Client: The target is a bacterial pentapeptide repeat-containing protein: MKLENKKDTLTVSCSYLPNSTFQRCDLTGMKMNDVNLKGMEIKDANLSELVIDGAQIGGAYIKNIGLPPEGHPLYDPNNIVQSPLKFENCDLNNSKITNCNLSNMEIDGCNITGMKINGISIEDLLKEYNSK

The starting nanobody, numbered sequentially along its chain, is: QVQLVETGGGSVQAGDSLTLSCAASERSLSEYIIGWYRQVPGKEREPVAALRDYDGYTNYADSVEGRFTISRDNAKNTMYLRMSSLKPEDTAVYYCAAVEGDNYAEWKIYWGQGTQVTVSS

The predicted pose of the binder on its target:
């Protein structure tokens, strides 16, 4: 099935639609409820205000997240700071964060057993700090 | 690969209006973010205006906002830059551009040859 040049709302339920493609579409406000999206790929998208609640995301690879940089035609010099992300009540065990801007990031109320930053045990650092 | 040809450049006086055109071939402009850049001799090319076709989002440099308008005609596979209230500071070589990707880390620009706009005081 192909849909081109449509200006309407799409509703799909109880359907088997593997390997579906959306390209050059305005899909603002899309809602996915009770769906199997295993292997979904999202590229060149504006996902501002994304909500993922109650999902299995094992093996997710998230990279190149940010606003259009200087030199890009959509660069906006008055909007160079992306709104903060929030992760709440998530199982992130054994995950890696590399080459990211984590300035002003806060981690509170989390299980940090075995957590390291640049190879340094965070548990050990906090133990030293708290022994003072 | 998309091919881009600018027309409509020339010499005008301050306060005048001018419309640049950019005809595309080999690919549809609807496949790209489209834009206009300009370059003053001895400086880097700078973005002027951009249009994302599928949702109509536009972005303008602060120096031209309210005076310049980017548009397209998909049936003619042509983009436009309507320039009004022109100032001597708008003197530059203007390039149309087709941009593949809005990825934070990687994107590619295809350029036209450029057209000179000269605004006399």
């Amino acid at each position: 099935m192909k849909l081109e040049n449509k200006k309407d709302t799409l509703t799909v339920s109880c359907s088997y639609l593997p390997n579906s493609t959306f390209q050059r579409c305005d899909l603002t406000g899309m809602k996915m409820n009770d769906v199997n999206l295993k292997g979904m790929e999202i590229k060149d998208a504006n996902l501002s205000e994304l909500v993922i609640d109650g999902a299995q995301i094992g093996g997710a690879y998230i990279k190149n997240i940010g606003l259009p940089p200087e030199g890009h035609p959509l660069y906006d010099p008055n909007n160079i700071v992306q709104s903060p992300l929030k992760f709440e009540n998530c199982d992130l065990n054994n995950s890696k964060i590399t080459n990211c801007n984590l300035s002003n990031m806060e981690i509170d109320g989390c299980n940090i057993t075995g957590m390291k930053i640049n190879g340094i045990s965070i548990e050990d650092l906090l133990k030293e700090y708290n022994s003072k | 690969q998309v091919q881009l040809v600018e027309t409509g450049g020339g010499s005008v006086q301050a306060g005048d209006s001018l419309t640049l055109s950019c005809a595309a071939s080999e690919r549809s402009l609807s496949e790209y973010i489209i834009g206009w850049y300009r370059q003053v001799p001895g400086k880097e090319r700078e973005p002027v205006a951009a249009l994302r076709d599928y949702d109509g989002y536009t972005n303008y440099a602060d120096s031209v906002e309210g005076r310049f308008t980017i548009s397209r005609d998909n049936a003619k596979n042509t983009m436009y830059l309507r320039m009004s209230s022109l100032k001597p500071e708008d003197t530059a070589v203007y390039y149309c551009a087709a941009v593949e990707g809005d990825n934070y880390a990687e994107w590619k620009i295809y350029w036209g040859q450029g057209t000179q706009v000269t605004v006399s005081s």

Consultant: All structures here are computed rather than measured, as is every judgment that a change raises, lowers or preserves binding.

Client: The first step is E31T+W107H. The binder's E31, in CDR1, rests against target R24, and W107, in CDR3, lies on target P69, G71 and H72. What happens?

Consultant: The pair is predicted to weaken binding greatly, and the starting design remains the template, the best so far. No reliable pose emerges, so the new contacts are unknown. Shrinking both side chains may remove too much contact surface, but their effects cannot be separated.

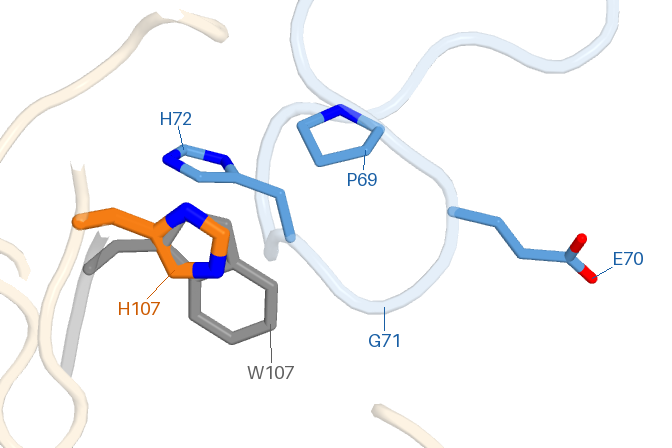
W107H beside target P69, E70, G71 and H72, with the old side chain gray, the new one orange and target residues blue. Dashes in these pictures mark polar contacts in a single prediction; the description keeps to bonds found in a majority of the models.

Client: What about E31W+I33W? Both are in CDR1, with E31 against target R24 and I33 against target L74.

Consultant: This is a far poorer predicted binder, again without a trustworthy pose, so the template stays. Two tryptophans may be too bulky here. Both steps also remove an acid beside target R24, though neither tests that alone.

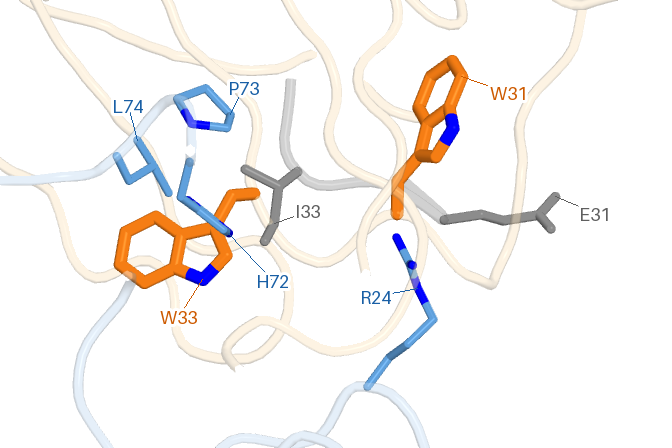
I33W and E31W with target R24, H72, P73 and L74.

Client: Next is S30R+N59R. S30 in CDR1 only grazes target R24, while N59 in CDR2 hydrogen-bonds to the target backbone at P73 and Y75.

Consultant: The design is predicted to bind better and becomes the template. R30 hydrogen-bonds to target N5 and, through its backbone, to R24. R59 keeps the bond to target Y75, lies along L74 and D76, and forms a salt bridge with D76. The long arginines probably reach partners that the shorter residues cannot, although either could supply most of the gain.

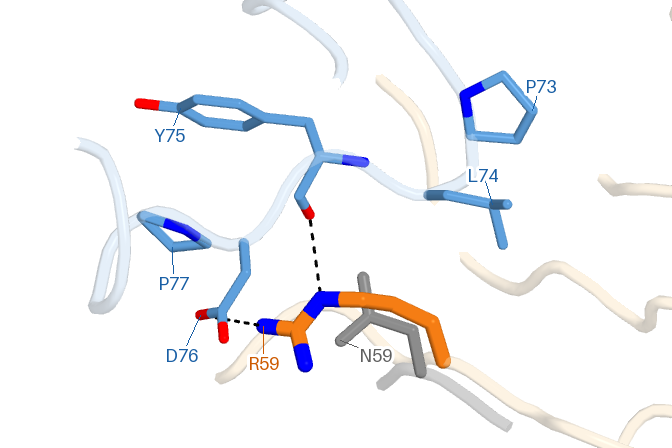
N59R with target P73, L74, Y75, D76 and P77.

Client: And V99T+Y104F, both in CDR3? V99 sits on target P73, and Y104 against target N64, I65 and G66.

Consultant: Together they are predicted to stabilize the complex, and both carry forward. T99, shaped much like valine, still sits on P73, while F104 only brushes target G66 and P69. The binder's W107 gains a hydrogen bond to the backbone of target G71, and its G101 loses one to target H72. The loop may settle differently, but these contacts offer no clear explanation.

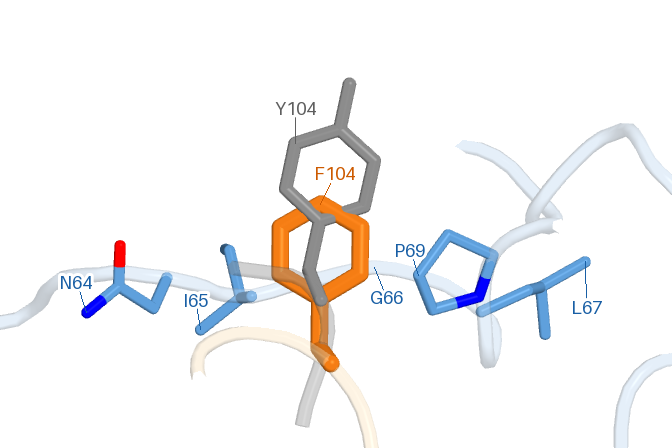
Y104F with target N64, I65, G66, L67 and P69.

Client: How does G101T+A105V fare? In CDR3, G101 now has only slight contact with target D44, and A105 touches target N64.

Consultant: It is expected to be a stronger binder and takes over as the template. T101 hydrogen-bonds to D44, and V105 stays against N64. Elsewhere, binder R52 meets target L74, and binder D102 forms a salt bridge with target K43. Threonine adds a hydroxyl and restricts the backbone more than glycine does, which may help position the loop, though valine could contribute too.

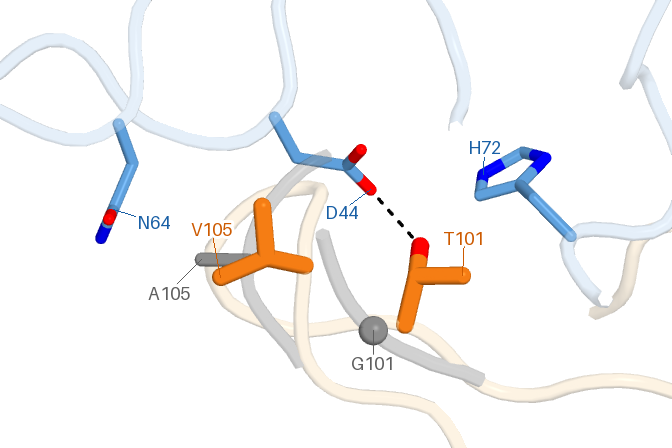
A105V and G101T with target D44, N64 and H72.

Client: What does Y57H do? This CDR2 tyrosine leans on target L74.

Consultant: Predicted binding is essentially unchanged, and the template keeps Y57. Histidine leans on L74 too, suggesting that either ring can cover this leucine.

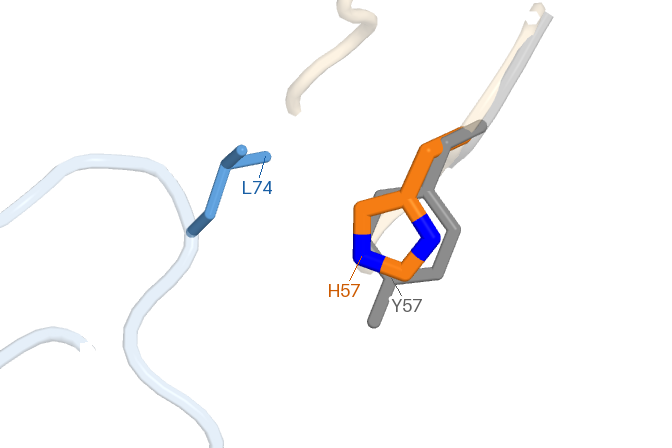
Y57H beside target L74.

Client: Then comes A50D+F104L. A50 in CDR2 touches target P73, and in the current template F104 lies against target G66, L67 and P68.

Consultant: That combination is predicted to bind worse and is dropped. D50 and L104 keep the same partners, while binder T101 gains contact with target H72 and binder R52 loses target L74. A charge pressed against proline is plausibly costly, since it sheds water without gaining a polar partner, but the leucine may share the blame.

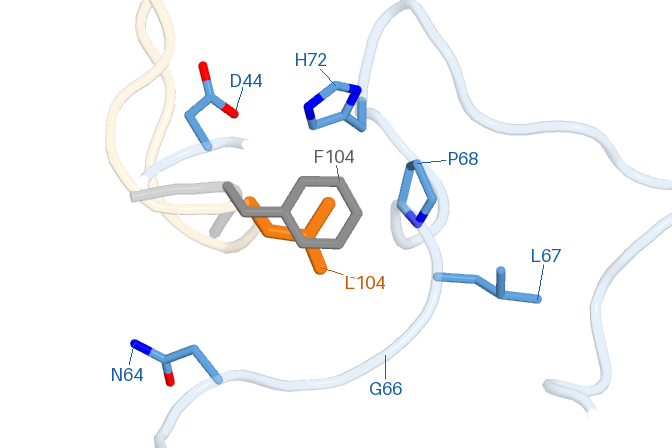
F104L with target D44, N64, G66, L67, P68 and H72.

Client: What of D55K+T101D? D55 in CDR2 rests against target D26, and T101 hydrogen-bonds to target D44.

Consultant: These replacements are predicted to destabilize the complex, so the template stands. K55 makes a salt bridge with D44, touches target A45 and forms hydrogen bonds at D44 and N46. Binder R52 also pairs with D44. D101 bonds to target H72 but puts its negative charge near that of D44. That repulsion, or the rearrangement around it, may outweigh the new salt bridges.

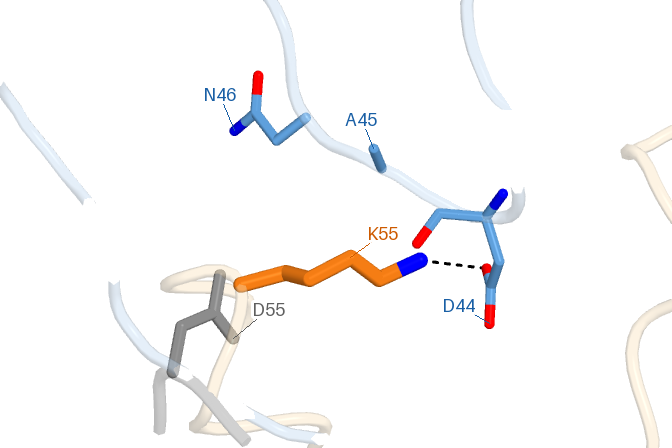
D55K with target D44, A45 and N46, the old binder laid onto the new pose.

Client: Consider T101R+W107Y. T101 has its bond to target D44, while W107 covers target P69, G71 and H72 and bonds to the G71 backbone.

Consultant: The result is a poorer predicted binder and is not kept. R101 forms a salt bridge with D44. Y107 touches G71 and H72 and bonds to the H72 backbone, but misses P69, and binder R52 loses target L74. The smaller ring may cover this loop less well, or arginine may fit poorly despite its complementary charge.

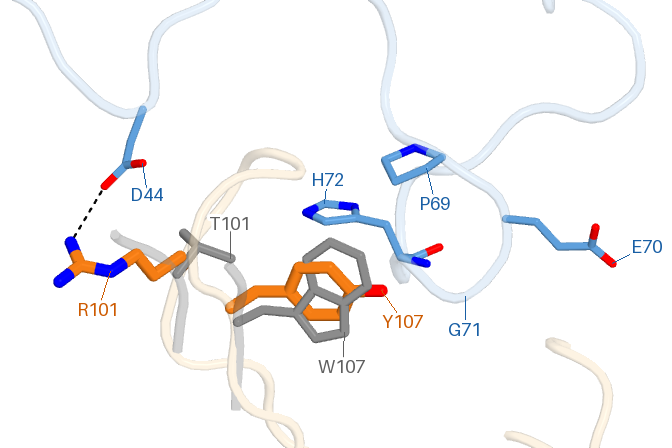
W107Y and T101R with target D44, P69, E70, G71 and H72.

Client: What about T101G alone, returning the residue that bonds to target D44 to glycine?

Consultant: It is predicted to weaken binding, so T101 stays. Glycine holds no lasting contact with the target, although binder N103 gains a backbone bond to D44 and binder F104 reaches target P69. This isolates a benefit of threonine over glycine, probably from its hydrogen bond, its lower flexibility or both.

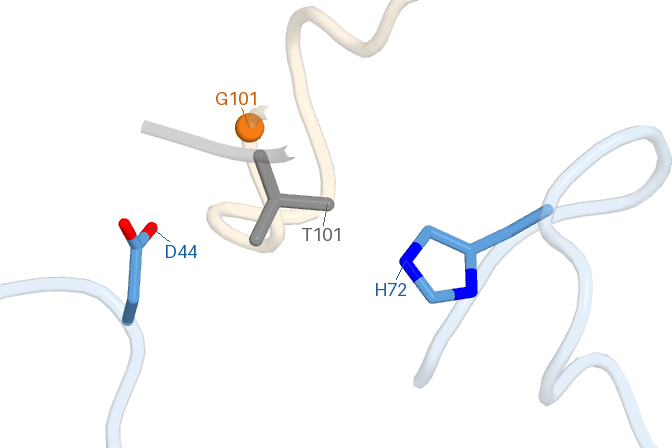
T101G with target D44 and H72.

Client: And T101S+D102E? These CDR3 neighbors hold the hydrogen bond to target D44 and the salt bridge with target K43, respectively.

Consultant: A weaker binder is expected, and the template is unchanged. S101 only skims target D44 and H72, and E102 only skims K43 and D44. The hydroxyl and the charge survive but both bonds disappear, which suggests that side-chain shape and length matter here.

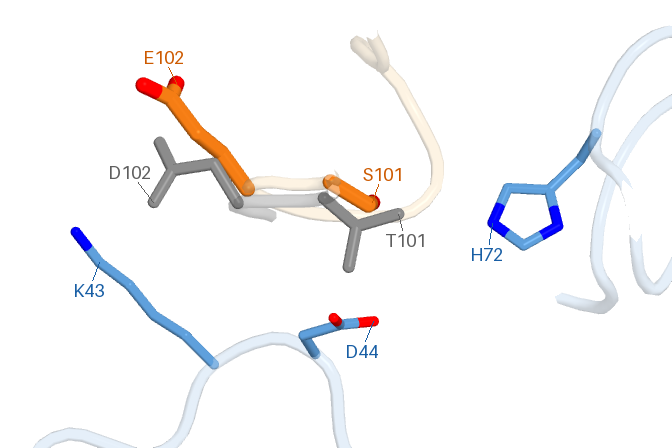
D102E and T101S with target K43, D44 and H72.

Client: Next is D55G, at the CDR2 residue resting against target D26.

Consultant: The glycine version is predicted to bind worse and is set aside. G55 hardly reaches D26. Binder R52 pairs with target D44 and Y57 bonds to the target L74 backbone, but binder Y54 loses D26, R59 loses L74 and T101 loses its bond to D44. Despite sitting near another acid, D55 may help keep the surrounding residues in place.

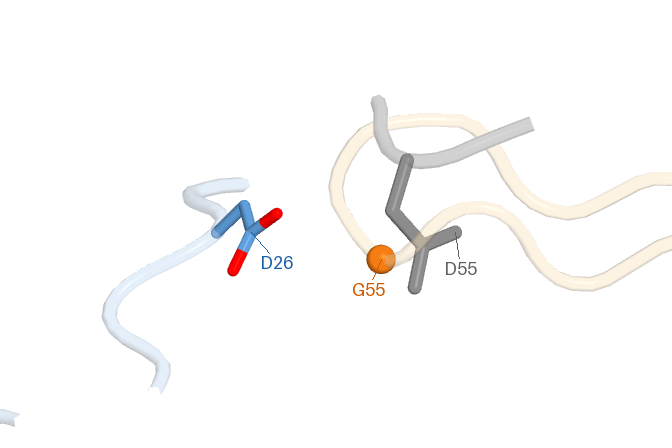
D55G beside target D26.

Client: How about I33L+V105I? I33 now touches target P73 and L74, and V105 touches target N64.

Consultant: They are predicted to weaken binding sharply, so neither is kept. Both new residues retain those partners. Binder R52 loses L74, while binder E31 gains a backbone bond to target R24 and F104 reaches target P69. The contacts do not account for so large a drop, though one or both sites may be sensitive to shape.

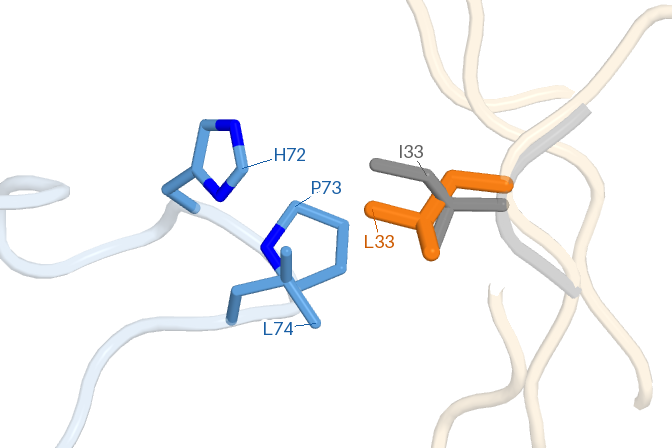
I33L with target H72, P73 and L74.

Client: What happens with F104M? The phenylalanine lies against target G66, L67 and P68.

Consultant: This single replacement is predicted to strengthen binding, giving a new template. M104 touches L67 and P68 but no longer G66, so the gain does not come from extra partners. A flexible, unbranched side chain may fit this nonpolar patch more comfortably than a rigid ring.

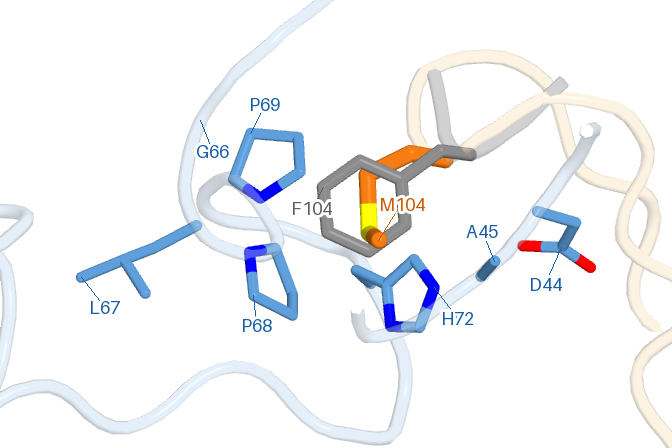
F104M with target D44, A45, G66, L67, P68, P69 and H72.

Client: Then R52G+N103D. R52 in CDR2 lies against target L74, and N103 in CDR3 lightly brushes target D44 and N64.

Consultant: The pair is expected to make a much weaker binder and is discarded. G52 has no persistent target contact, and D103 only grazes D44. Binder A50 also loses target P73, and Y54 loses target D26. Removing the arginine may leave a gap and loosen CDR2, while another acid near D44 could add repulsion.

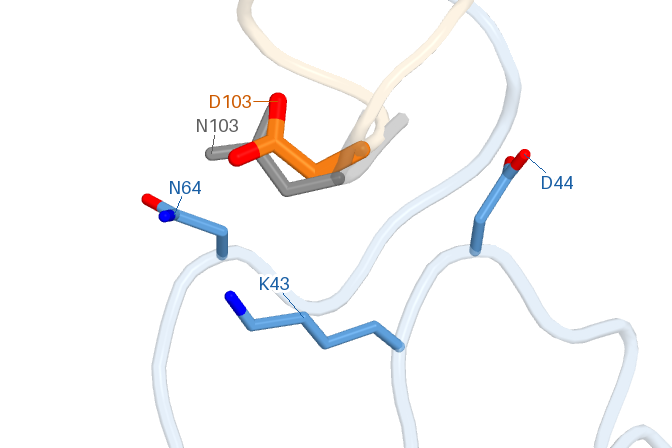
N103D with target K43, D44 and N64.

Client: What about Y54W+N103H? Y54 in CDR2 spans target R24, C25 and D26, and N103 has those faint contacts with target D44 and N64.

Consultant: This design is predicted to bind worse, leaving the template as it is. W54 keeps R24 and C25 but loses D26, and binder A50 loses target P73. H103 touches target K43 and bonds through its backbone to D44, while binder D102 loses its K43 salt bridge and sits near D44. The larger rings may displace useful neighboring contacts.

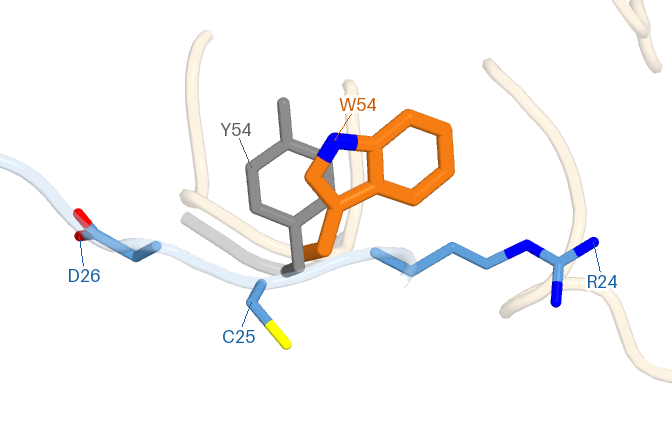
Y54W with target R24, C25 and D26.

Client: And Y54T+R59K? Y54 covers target R24 to D26, while R59 lies along target L74 and D76 and forms a salt bridge with D76.

Consultant: They are predicted to destabilize the complex severely, and neither carries forward. T54 reaches only R24, and K59 touches target Y75 and D76 without the salt bridge. Binder M104 gains target G66, but A50 loses target P73 and D55 loses target D26. Threonine seems too small to span its patch, and lysine may not reproduce arginine's geometry, though their shares are unknown.

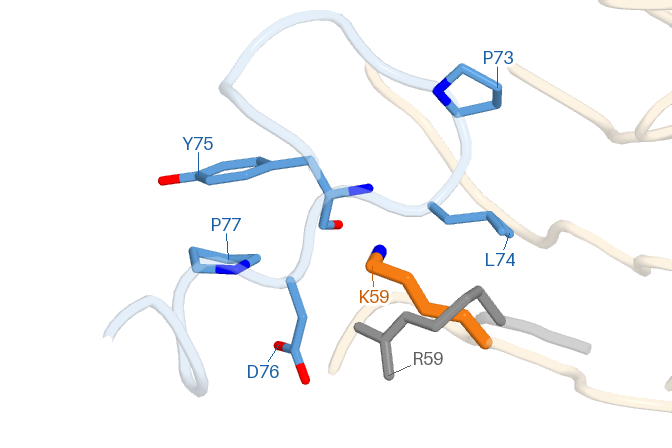
R59K with target P73, L74, Y75, D76 and P77.

Client: What does D55Y do? The aspartate still rests against target D26.

Consultant: Tyrosine gives a poorer predicted binder, so D55 stays. Y55 touches target A45, N46 and L74 and bonds to the backbone of the first two, while binder R52 pairs with target D44. However, binder R30 loses its bond to target N5, Y54 loses target D26 and R59 loses L74. As with lysine and glycine here, the interface rearranges, apparently giving up more than it gains.

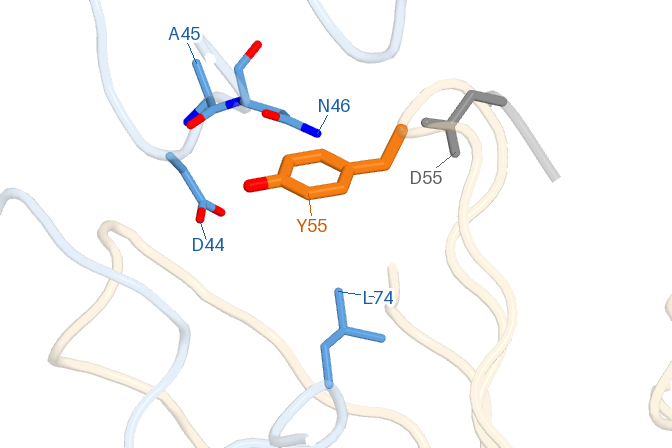
D55Y with target D44, A45, N46 and L74, the old binder laid onto the new pose.

Client: Which design comes out best overall?

Consultant: It is the template carrying S30R+N59R+V99T+G101T+Y104M+A105V, with position 104 reached by way of phenylalanine. It has a confidently modelled interface and is predicted to bind far better than the start: QVQLVETGGGSVQAGDSLTLSCAASERSLREYIIGWYRQVPGKEREPVAALRDYDGYTRYADSVEGRFTISRDNAKNTMYLRMSSLKPEDTAVYYCAATETDNMVEWKIYWGQGTQVTVSS

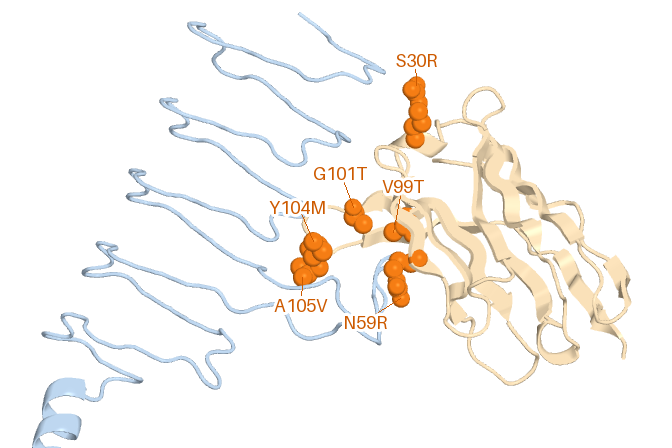
The whole final complex, with the target pale blue, the binder pale orange and side chains that differ from the start as orange spheres.

Client: So what does this target want from a binder?

Consultant: The predictions favor close-fitting cover of the target loop from L67 to L74. Binder M104 meets L67 and P68, and the broad W107 ring covers P69, G71 and H72. The compact I33, A50 and T99 surround P73, while I33, R52 and a tyrosine or histidine at 57 meet L74.

Around that loop, they favor well-placed polar groups: binder R59 for target D76, T101 for D44, D102 for K43 and R30 for N5. Binder E31, Y54 and D55 cover target R24 to D26, and V105 sits against N64. Single replacements support M104, T101 and D55 most directly; the other preferences rest mainly on paired changes and modelled contacts.

The predictions disfavor glycine at binder positions 55 and 101, and tyrosine at 55. Less certainly, they argue against extra acids beside target P73 or D44, smaller side chains at binder 52, 54 or 107, and tryptophans at 31 and 33. Even conservative replacements can accompany large predicted losses, and a new salt bridge is no assurance of a gain when established contacts shift.